Researcher: A surface that mixes arginines, lysines and carboxylates with exposed tyrosines and prolines asks an antibody to pair charges while covering nonpolar patches. That is the problem on this largely helical face of the Vibrio ferric uptake regulation protein.

The target: MDPTILEQIERICAERGVRLTPQRRRVFELICSNRRASSAYELLEQLKESEPQAKPPTVYRALDFLLEQGFIHRVESNNSFITCCSFNTQQHFFQLLICDKCGDVVELEDETLISLLANNAEKHGFKLTNNVIETHGECQACCSETK

The starting Fv: VH: QVQLQQSGPGLVKPSGTLSLTCAVSGALINKEVWLSWVRQSPGRGLEWIGGIFIGEGPSYSPSLKSRVTMSVDQPKNQFSLHLTSVTAADTAVYYCARLPVRSDYWGQGTLVTVSS VL: DIQLTQSPSSLSVSVGDRVTITCRASQAIDDDIAWYQQKPGKAPKLLLYAANLLKSGVPSRFSGSGSGTDFTLTISSLQPEDFATYYCQHYGDVSFFGGGTKVEIK

The predicted pose of the binder on its target:
């Protein structure tokens, strides 16, 4: 795990006037450590290793905070969570590449795609406030496996 | 849409058992759902009774723990409250709910009166 | 056991007033405080969670603040539909409600 990421979100929380409590920090650490999308249930089992009395609300409270702050993304198609690439914007315009074989997730912020989507929405009288695109496929590692 | 529908008798004799059931529609009760019972008596405001997760066991209010049992009937998509040895102090409106996270869903409320 | 003490127990106010309701915990707690609005004959309705995060669809005149033992709900400019009773809740693994604050028309 990269300790500078924790320092970043601590700094952002201080600037926003919100608290990164020990539980919120620990759940974020678990998501970062897993390197793939993690379900709330997986996170609960991991959290119980250090907090045996943890219950599902413990995890959901932390996830709601982390989502609201833009530190993690929810993968809607399988209700799991990943860390964000960038914490400096609260607008959520990005693409997720999801490997159906291994569960790896890649987050992309492509300015050309974002502009194209915004332009198309404007043509139909829509004002975009949030835009997340989930794209499913097979990652390079899974594609290169000998069968 | 998630909806919670309560059922159960509204009158219970002292020393008896209060039993209520909450039927959930629009979503399945599974291992990811935290289910609660809350009551509200005249002059006392809201009181959390307990919460339950499938497979994790219940958590109960310390003041009621010795008298309360909650259970889930997963095939019927229902969960239930049992409160034993009731007295007049247990007269209240009882709510089932999905709490506490950023979405709240409540049953319609059931007035339960404890009276001879 | 954690106890939550709300103050005041009632308020008599006018439309347009700024309303402040406090919730004090008997010991330091985390920021898992929710605020609810309840009107007569209805179930409570969530306004805020995590001390200061607004539930989707709740008007921005509602705000929350605080940490540790002292938490506050503020209504910046009271509207006619805001006359109700308000409750705080600590929603840990065992949950507790405050005693409520009735906001009435003056």
């Amino acid at each position: 795990m990269d300790p500078t990421i924790l320092e970043q979100i601590e700094r952002i929380c201080a600037e926003r006037g919100v608290r990164l409590t020990p539980q919120r920090r620990r759940v974020f650490e678990l998501i970062c450590s897993n390197r793939r999308a993690s379900s709330a249930y997986e996170l609960l089992e991991q959290l119980k290793e250090s907090e045996p009395q943890a219950k599902p609300p413990t995890v959901y409270r932390a996830l709601d905070f982390l989502l609201e702050q833009g530190f993690i993304h929810r993968v809607e198609s399988n209700n799991s969570f990943i860390t964000c690439c960038s914490f400096n914007t609260q607008q959520h315009f990005f693409q997720l590449l999801i490997c159906d074989k291994c569960g790896d997730v890649v987050e992309l912020e492509d300015e050309t795609l974002i502009s194209l989507l915004a332009n198309n929405a404007e043509k139909h009288g829509f004002k975009l406030t949030n835009n997340v695109i989930e794209t499913h496929g097979e990652c390079q590692a899974c594609c290169s496996e000998t069968k | 849409q998630v909806q919670l529908q309560q059922s159960g008798p509204g009158l219970v004799k002292p020393s008896g058992t209060l039993s209520l059931t909450c039927a959930v529609s629009g979503a399945l009760i599974n291992k990811e759902v935290w289910l609660s019972w809350v009551r509200q008596s005249p002059g006392r405001g809201l009181e959390w009774i307990g919460g339950i997760f499938i497979g994790e066991g219940p958590s109960y209010s310390p003041s009621l723990k010795s008298r309360v049992t909650m259970s889930v009937d997963q095939p019927k998509n229902q969960f239930s409250l049992h409160l034993t040895s009731v007295t007049a102090a247990d007269t209240a409106v009882y709510y089932c709910a999905r709490l506490p996270v950023r979405s709240d869903y409540w049953g319609q409320g059931t007035l339960v009166t404890v009276s001879s | 056991d954690i106890q939550l003490t709300q103050s005041p127990s009632s308020l008599s106010v006018s439309v347009g007033d700024r309303v402040t309701i406090t919730c004090r915990a008997s010991q330091a707690i985390d920021d898992d405080i929710a605020w609810y609005q309840q009107k007569p004959g209805k179930a409570p309705k969530l306004l805020l969670y995590a001390a200061n995060l607004l539930k989707s669809g709740v008007p921005s005149r509602f705000s929350g603040s605080g940490s540790g033992t002292d938490f506050t709900l503020t209504i910046s400019s009271l509207q006619p539909e805001d006359f109700a009773t308000y409750y705080c809740q600590h929603y840990g693994d065992v949950s507790f409600f405050g005693g409520g604050t009735k906001v009435e028309i003056k």

Modeller: Structures and binding effects here are all computed, and none has been checked by experiment. Numbering is sequential along each chain. Antibody residues carry VH or VL, and unmarked residues are the target's. Each mutant is built on and compared with the incumbent, the best design so far.

Researcher: What do VH Ser59Asp, VH Arg102Leu and VL Leu53Met do?

Modeller: Together they are predicted to be harmful. VH Arg102 forms a salt bridge with Asp64, which leucine cannot do. VL Leu53 rests against Glu68, and VH Ser59 grazes Lys55. The mutant has no reliable placement, so its contacts are unknown.

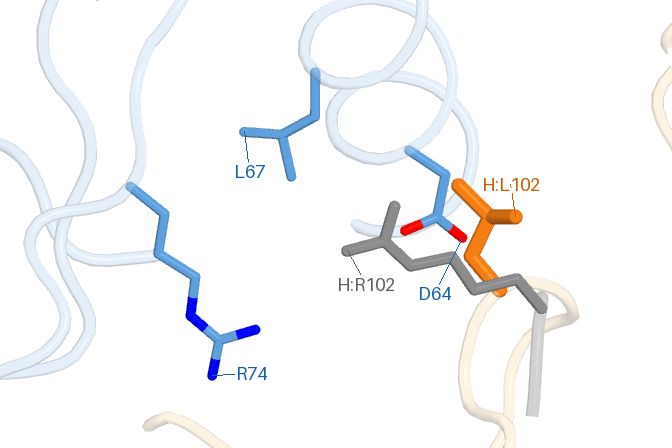
VH Arg102Leu with Asp64, Leu67 and Arg74, showing the old side chain in gray, the new in orange and target residues in blue. Throughout, dashed lines are the polar contacts of just the one model drawn; the text goes by what most predictions agree on, which may be fewer bonds.

Researcher: And VH Gly57Glu, VH Val101Pro and VL Asp32Gln?

Modeller: That set is computed to be unfavorable, with no dependable pose. Glutamine removes the charge that pairs VL Asp32 with Arg24 and Arg61, and proline constrains the backbone where VH Val101 meets Asp64. Either could matter; VH Gly57 has no steady contact to lose.

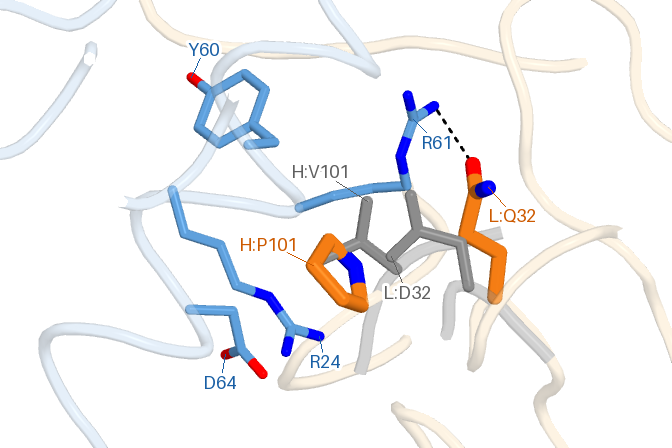
VH Val101Pro and VL Asp32Gln with Arg24, Tyr60, Arg61 and Asp64.

Researcher: How about VH Phe53Gln, VH Leu99Ile and VH Arg102Gly?

Modeller: These are predicted to be helpful and become part of the incumbent. In CDR-H2, VH Phe53 lies against Pro56, Pro57 and Tyr60; glutamine touches Tyr41 and Pro56 and hydrogen-bonds to Tyr60. In CDR-H3, VH Gly102 replaces the Asp64 salt bridge with a backbone hydrogen bond, and VH Ile99 brushes Tyr60 and Arg61.

The pose shifts too. VH Glu32 gains hydrogen bonds to Ser39 and the backbone of Ala40 and Tyr41, while VL Asp32 loses Arg61. Shedding bulk may permit the new fit, but no single change can take the credit.

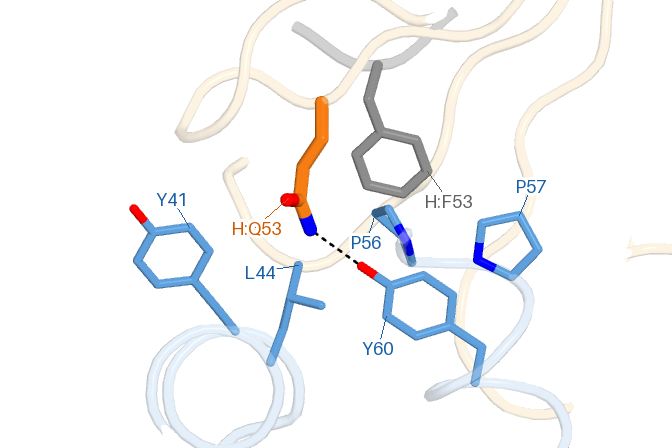
VH Phe53Gln with Tyr41, Leu44, Pro56, Pro57 and Tyr60.

Researcher: What follows from VH Gly55Arg, VH Val101Leu and VH Asp104Pro?

Modeller: The prediction is harmful, and the complex is uncertain. In the incumbent, VH Val101 sits among Tyr60, Leu63, Arg74 and Phe81, where leucine may fit differently. Proline cannot keep the salt bridge from VH Asp104 to Arg61, and arginine might disturb the backbone hydrogen bond from VH Gly55 to Tyr41.

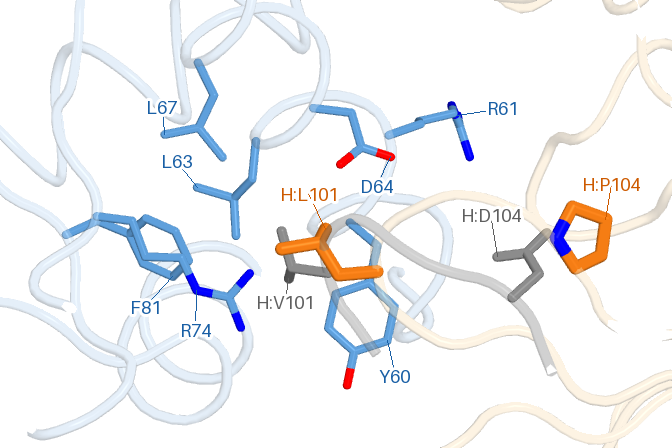
VH Val101Leu and VH Asp104Pro with Tyr60, Arg61, Leu63, Asp64, Leu67, Arg74 and Phe81.

Researcher: Take VH Lys31Arg, VH Glu32Asp and VH Gly55Asn.

Modeller: They are computed to be strongly unfavorable. All three original residues contact Tyr41. A shorter aspartate may fall short of the hydrogen bonds VH Glu32 makes there, though without a trustworthy pose that remains an inference.

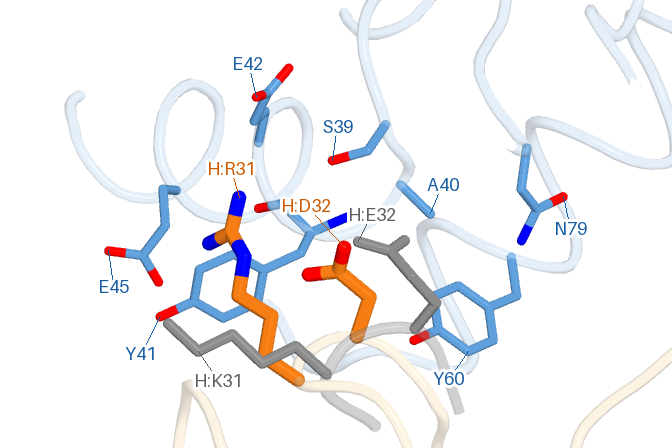
VH Glu32Asp and VH Lys31Arg, laid onto the incumbent's pose, with Ser39, Ala40, Tyr41, Glu42, Glu45, Tyr60 and Asn79.

Researcher: What of VH Glu56Pro, VH Val101Ala and VL Tyr91Lys?

Modeller: This mutant is predicted to be very harmful and finds no convincing position. Proline gives up the salt bridge from VH Glu56 to Lys48, and alanine offers less nonpolar surface than VH Val101. Lysine puts a positive charge where VL Tyr91 leans on the positive Arg61.

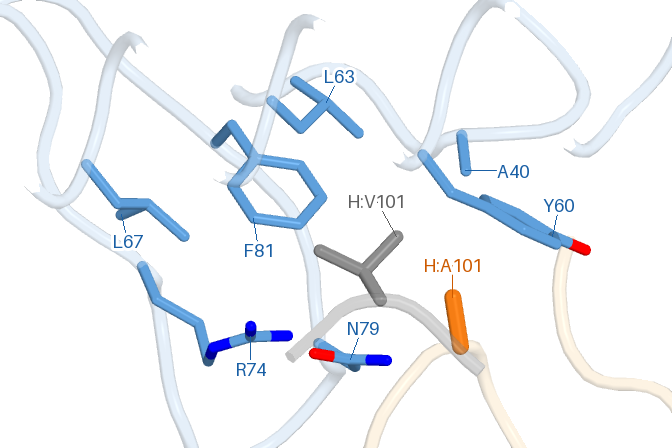
VH Val101Ala with Ala40, Tyr60, Leu63, Leu67, Arg74, Asn79 and Phe81.

Researcher: And VH Ser59Asp with VL Asp32Tyr and VL Leu53Arg?

Modeller: They are computed to be unfavorable by a wide margin, with the binding mode unresolved. VH Ser59 touches Lys55, VL Asp32 pairs with Arg24, and VL Leu53 now lies against Phe65. Losing the charge pair or that nonpolar contact could be responsible.

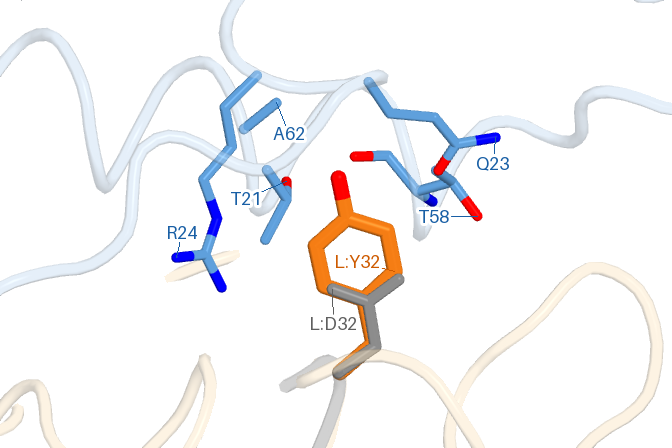
VL Asp32Tyr, laid onto the incumbent's pose, with Thr21, Gln23, Arg24, Thr58 and Ala62.

Researcher: What does VL Asp31Glu do alone?

Modeller: It is predicted to be very harmful. This CDR-L1 aspartate has a salt bridge to Arg19 and a backbone hydrogen bond to Arg24. Glutamate keeps the charge and adds just one methylene, yet no credible pose emerges. I infer that reach matters here as well as charge.

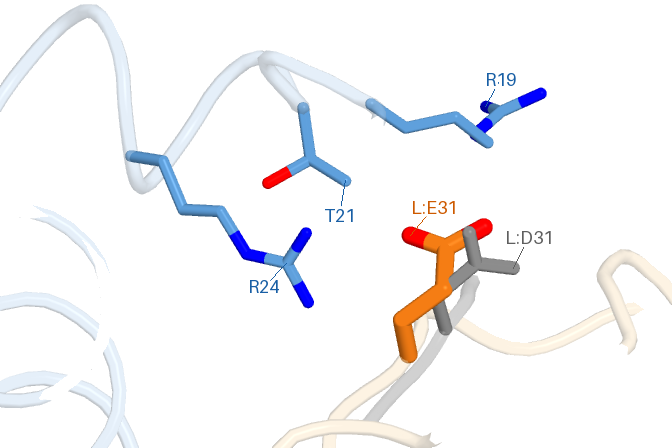
VL Asp31Glu, laid onto the incumbent's pose, with Arg19, Thr21 and Arg24.

Researcher: Consider VH Val33Leu and VH Val101Trp.

Modeller: The pair is computed to be strongly unfavorable and cannot be placed reliably. VH Val33 hydrogen-bonds through its backbone to Tyr60, which VH Val101 also touches. Both replacements are larger and may spoil the fit around that ring.

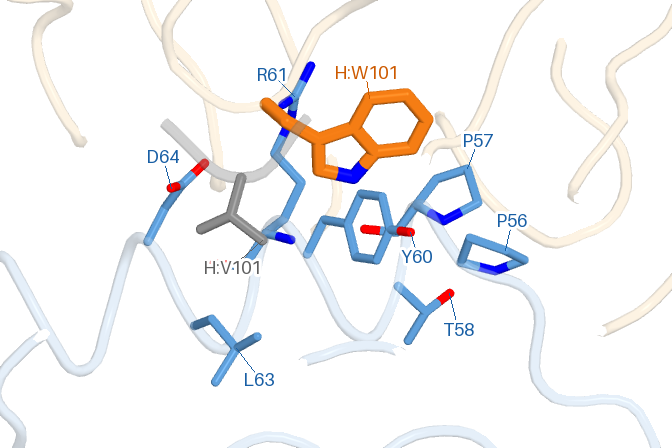
VH Val101Trp, laid onto the incumbent's pose, with Pro56, Pro57, Thr58, Tyr60, Arg61, Leu63 and Asp64.

Researcher: How do VH Gly55Asp, VH Val101Ala and VL Tyr91Phe fare?

Modeller: They are predicted to be markedly harmful, leaving the pose in doubt. Phenylalanine keeps a ring to offer Arg61, but alanine again trims the contact near Leu63 and Phe81. VH Gly55 may also need a backbone conformation that other residues resist.

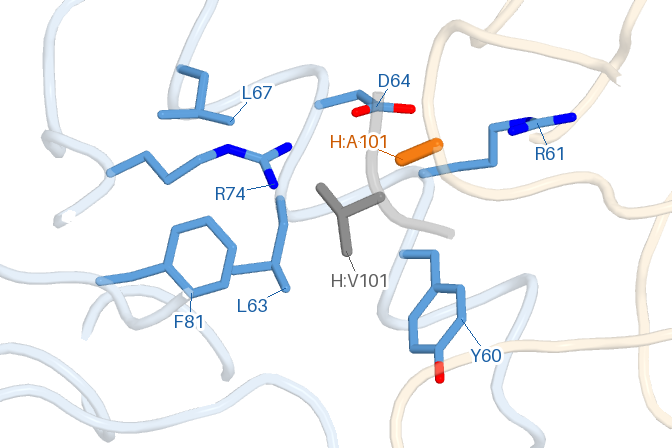
VH Val101Ala, laid onto the incumbent's pose, with Tyr60, Arg61, Leu63, Asp64, Leu67, Arg74 and Phe81.

Researcher: And VH Gly55Ser, VH Gly102Phe and VL Tyr49Val?

Modeller: The computed effect is strongly unfavorable, with no settled arrangement. Both glycines make backbone hydrogen bonds, to Tyr41 and Asp64 respectively, which side chains might disrupt. The framework residue VL Tyr49 covers Arg61 and Asp64 and hydrogen-bonds to the latter's backbone; valine lacks both ring and hydroxyl.

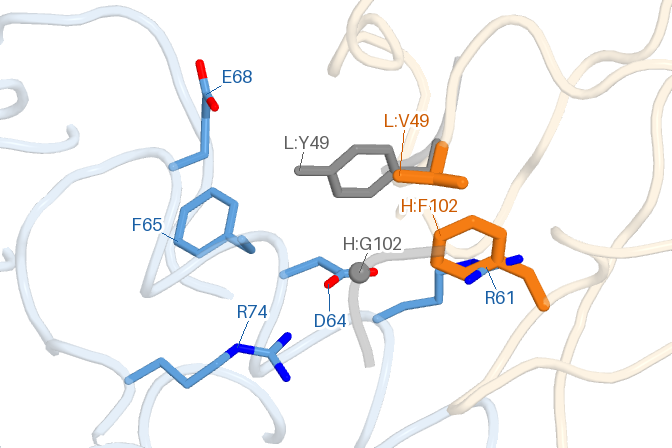
VH Gly102Phe and VL Tyr49Val, laid onto the incumbent's pose, with Arg61, Asp64, Phe65, Glu68 and Arg74.

Researcher: What about VH Gly57Ala and VH Asp104Glu?

Modeller: This pair is computed to be favorable and is carried forward. VH Glu104 keeps the Arg61 salt bridge, and VH Ala57 just reaches Lys55. VL Tyr91 gains Pro57, while VH Trp34 and VH Gln53 lose contacts with Tyr60, and VH Glu56 leaves Leu44. The longer acid may meet Arg61 more comfortably, but these mixed contacts do not clearly explain the gain.

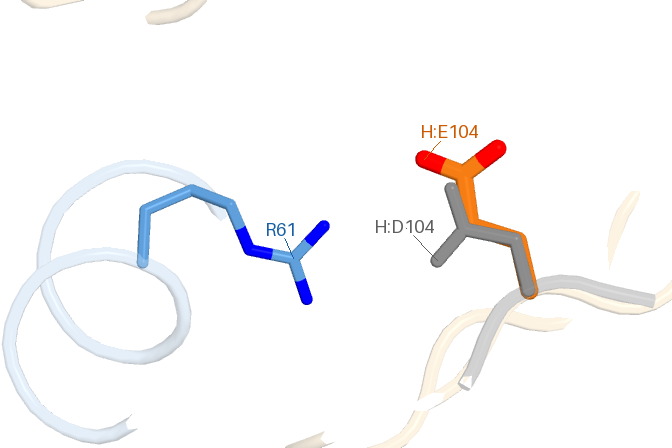
VH Asp104Glu with Arg61.

Researcher: Then VH Gly102Lys with VL Tyr49Arg?

Modeller: Those are predicted to be harmful. VL Arg49 gains a salt bridge to Asp64 but gives up the tyrosine's contact with Arg61. VH Lys102 loses the backbone bond to Asp64 and brings its charge near Arg74, from which VH Val101 detaches. Repulsion and lost contacts plausibly outweigh the new bridge.

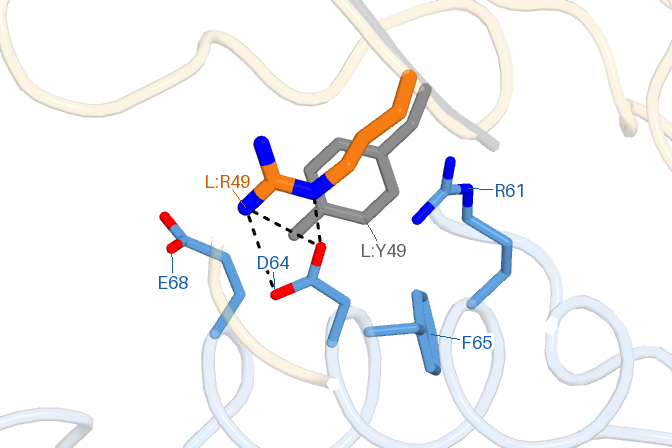
VL Tyr49Arg with Arg61, Asp64, Phe65 and Glu68.

Researcher: What happens with VH Pro100Gly?

Modeller: It is predicted to be helpful, so it joins the incumbent. Both residues only skim Tyr60, and contacts do not explain the result. Glycine may free CDR-H3 to seat its neighboring residues better.

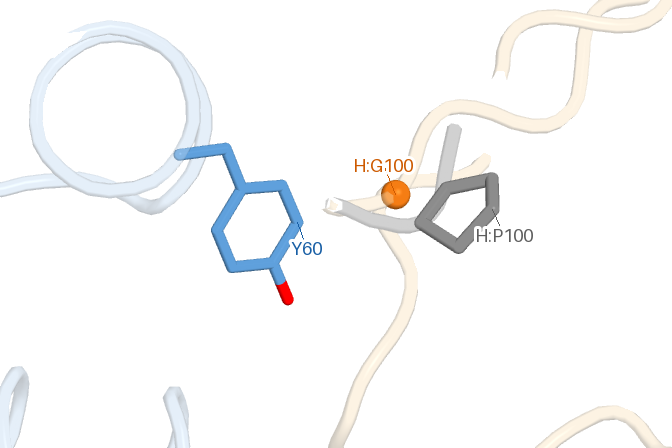
VH Pro100Gly with Tyr60.

Researcher: And VH Glu32Ile, VH Val101Phe and VL Asp30Asn?

Modeller: The combination is computed to be unfavorable. VH Ile32 still touches Tyr41 but loses the glutamate's side-chain hydrogen bonds. VH Phe101 keeps valine's neighbors and adds Asp64, yet its backbone bond to Arg74 disappears, as do those from VH Val33 to Tyr60 and VH Gly102 to Asp64. VL Asn30 stays peripheral. Extra bulk seems a poor trade for these bonds.

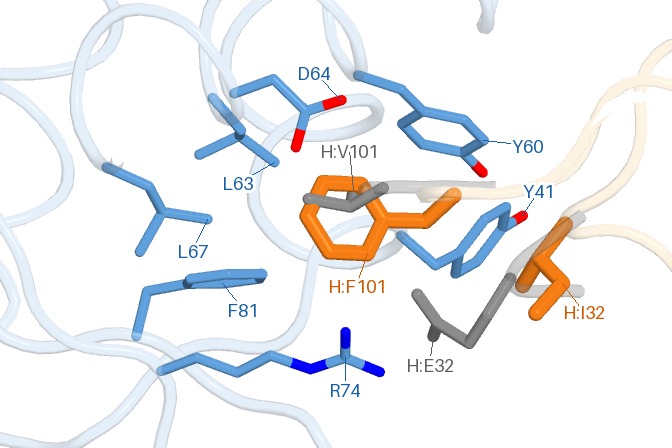
VH Val101Phe and VH Glu32Ile with Tyr41, Tyr60, Leu63, Asp64, Leu67, Arg74 and Phe81.

Researcher: What do VH Val33His and VL Ala50Asp give?

Modeller: They are predicted to be very harmful. Where VL Ala50 only grazes Arg24, aspartate gains a salt bridge and a backbone hydrogen bond to it. However, VH His33 loses the backbone bond to Tyr60, VL Asp31 its bond to Arg24, and VL Tyr49 its bond to Asp64. The new pairing may displace established ones, though histidine could equally be responsible.

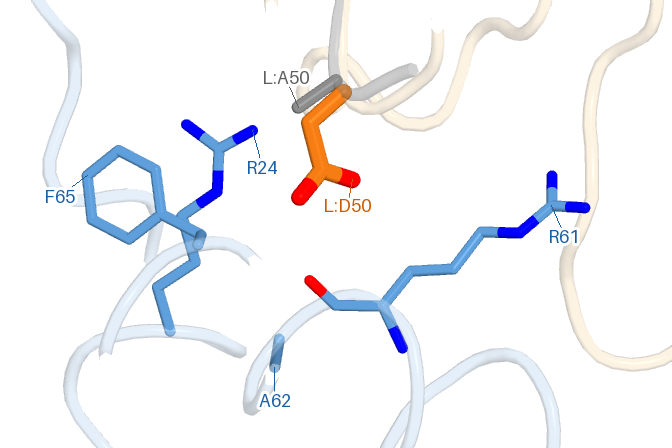
VL Ala50Asp with Arg24, Arg61, Ala62 and Phe65.

Researcher: Which design is best overall?

Modeller: The one with Phe53Gln, Gly57Ala, Leu99Ile, Pro100Gly, Arg102Gly and Asp104Glu, all in VH. It is computed to be far more favorable than the start, with moderate confidence in its interface.

Its sequence: VH: QVQLQQSGPGLVKPSGTLSLTCAVSGALINKEVWLSWVRQSPGRGLEWIGGIQIGEAPSYSPSLKSRVTMSVDQPKNQFSLHLTSVTAADTAVYYCARIGVGSEYWGQGTLVTVSS VL: DIQLTQSPSSLSVSVGDRVTITCRASQAIDDDIAWYQQKPGKAPKLLLYAANLLKSGVPSRFSGSGSGTDFTLTISSLQPEDFATYYCQHYGDVSFFGGGTKVEIK

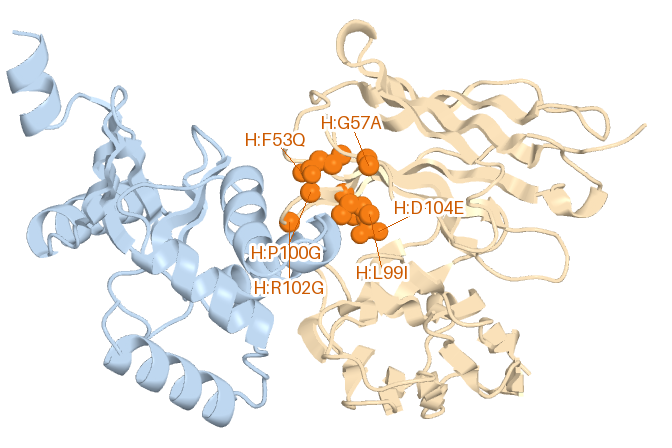
The final complex, with the target pale blue, the antibody pale orange and side chains differing from the start as orange spheres.

Researcher: So what does this target want from a binder?

Modeller: The predictions favor well-placed acids: VH Glu32 hydrogen-bonding from Ser39 to Tyr41, VH Glu56 at Lys48, VH Glu104 at Arg61, and VL Asp31 at Arg19. They favor a compact, branched VH Val101 among Tyr60, Leu63, Arg74 and Phe81, flanked by glycines. The aromatics VH Trp34, VL Tyr49 and VL Tyr91 cover the stretch from Pro56 to Asp64, with polar VH Gln53 beside Tyr41 and Pro56.

They argue against lengthening VL Asp31, replacing VH Gly55, VH Val33 or VH Val101, placing positive charge near Arg61 or Arg74, and adding salt bridges at the expense of backbone hydrogen bonds. Only VL Asp31Glu and VH Pro100Gly are tried alone, so the other preferences are inferred from combinations.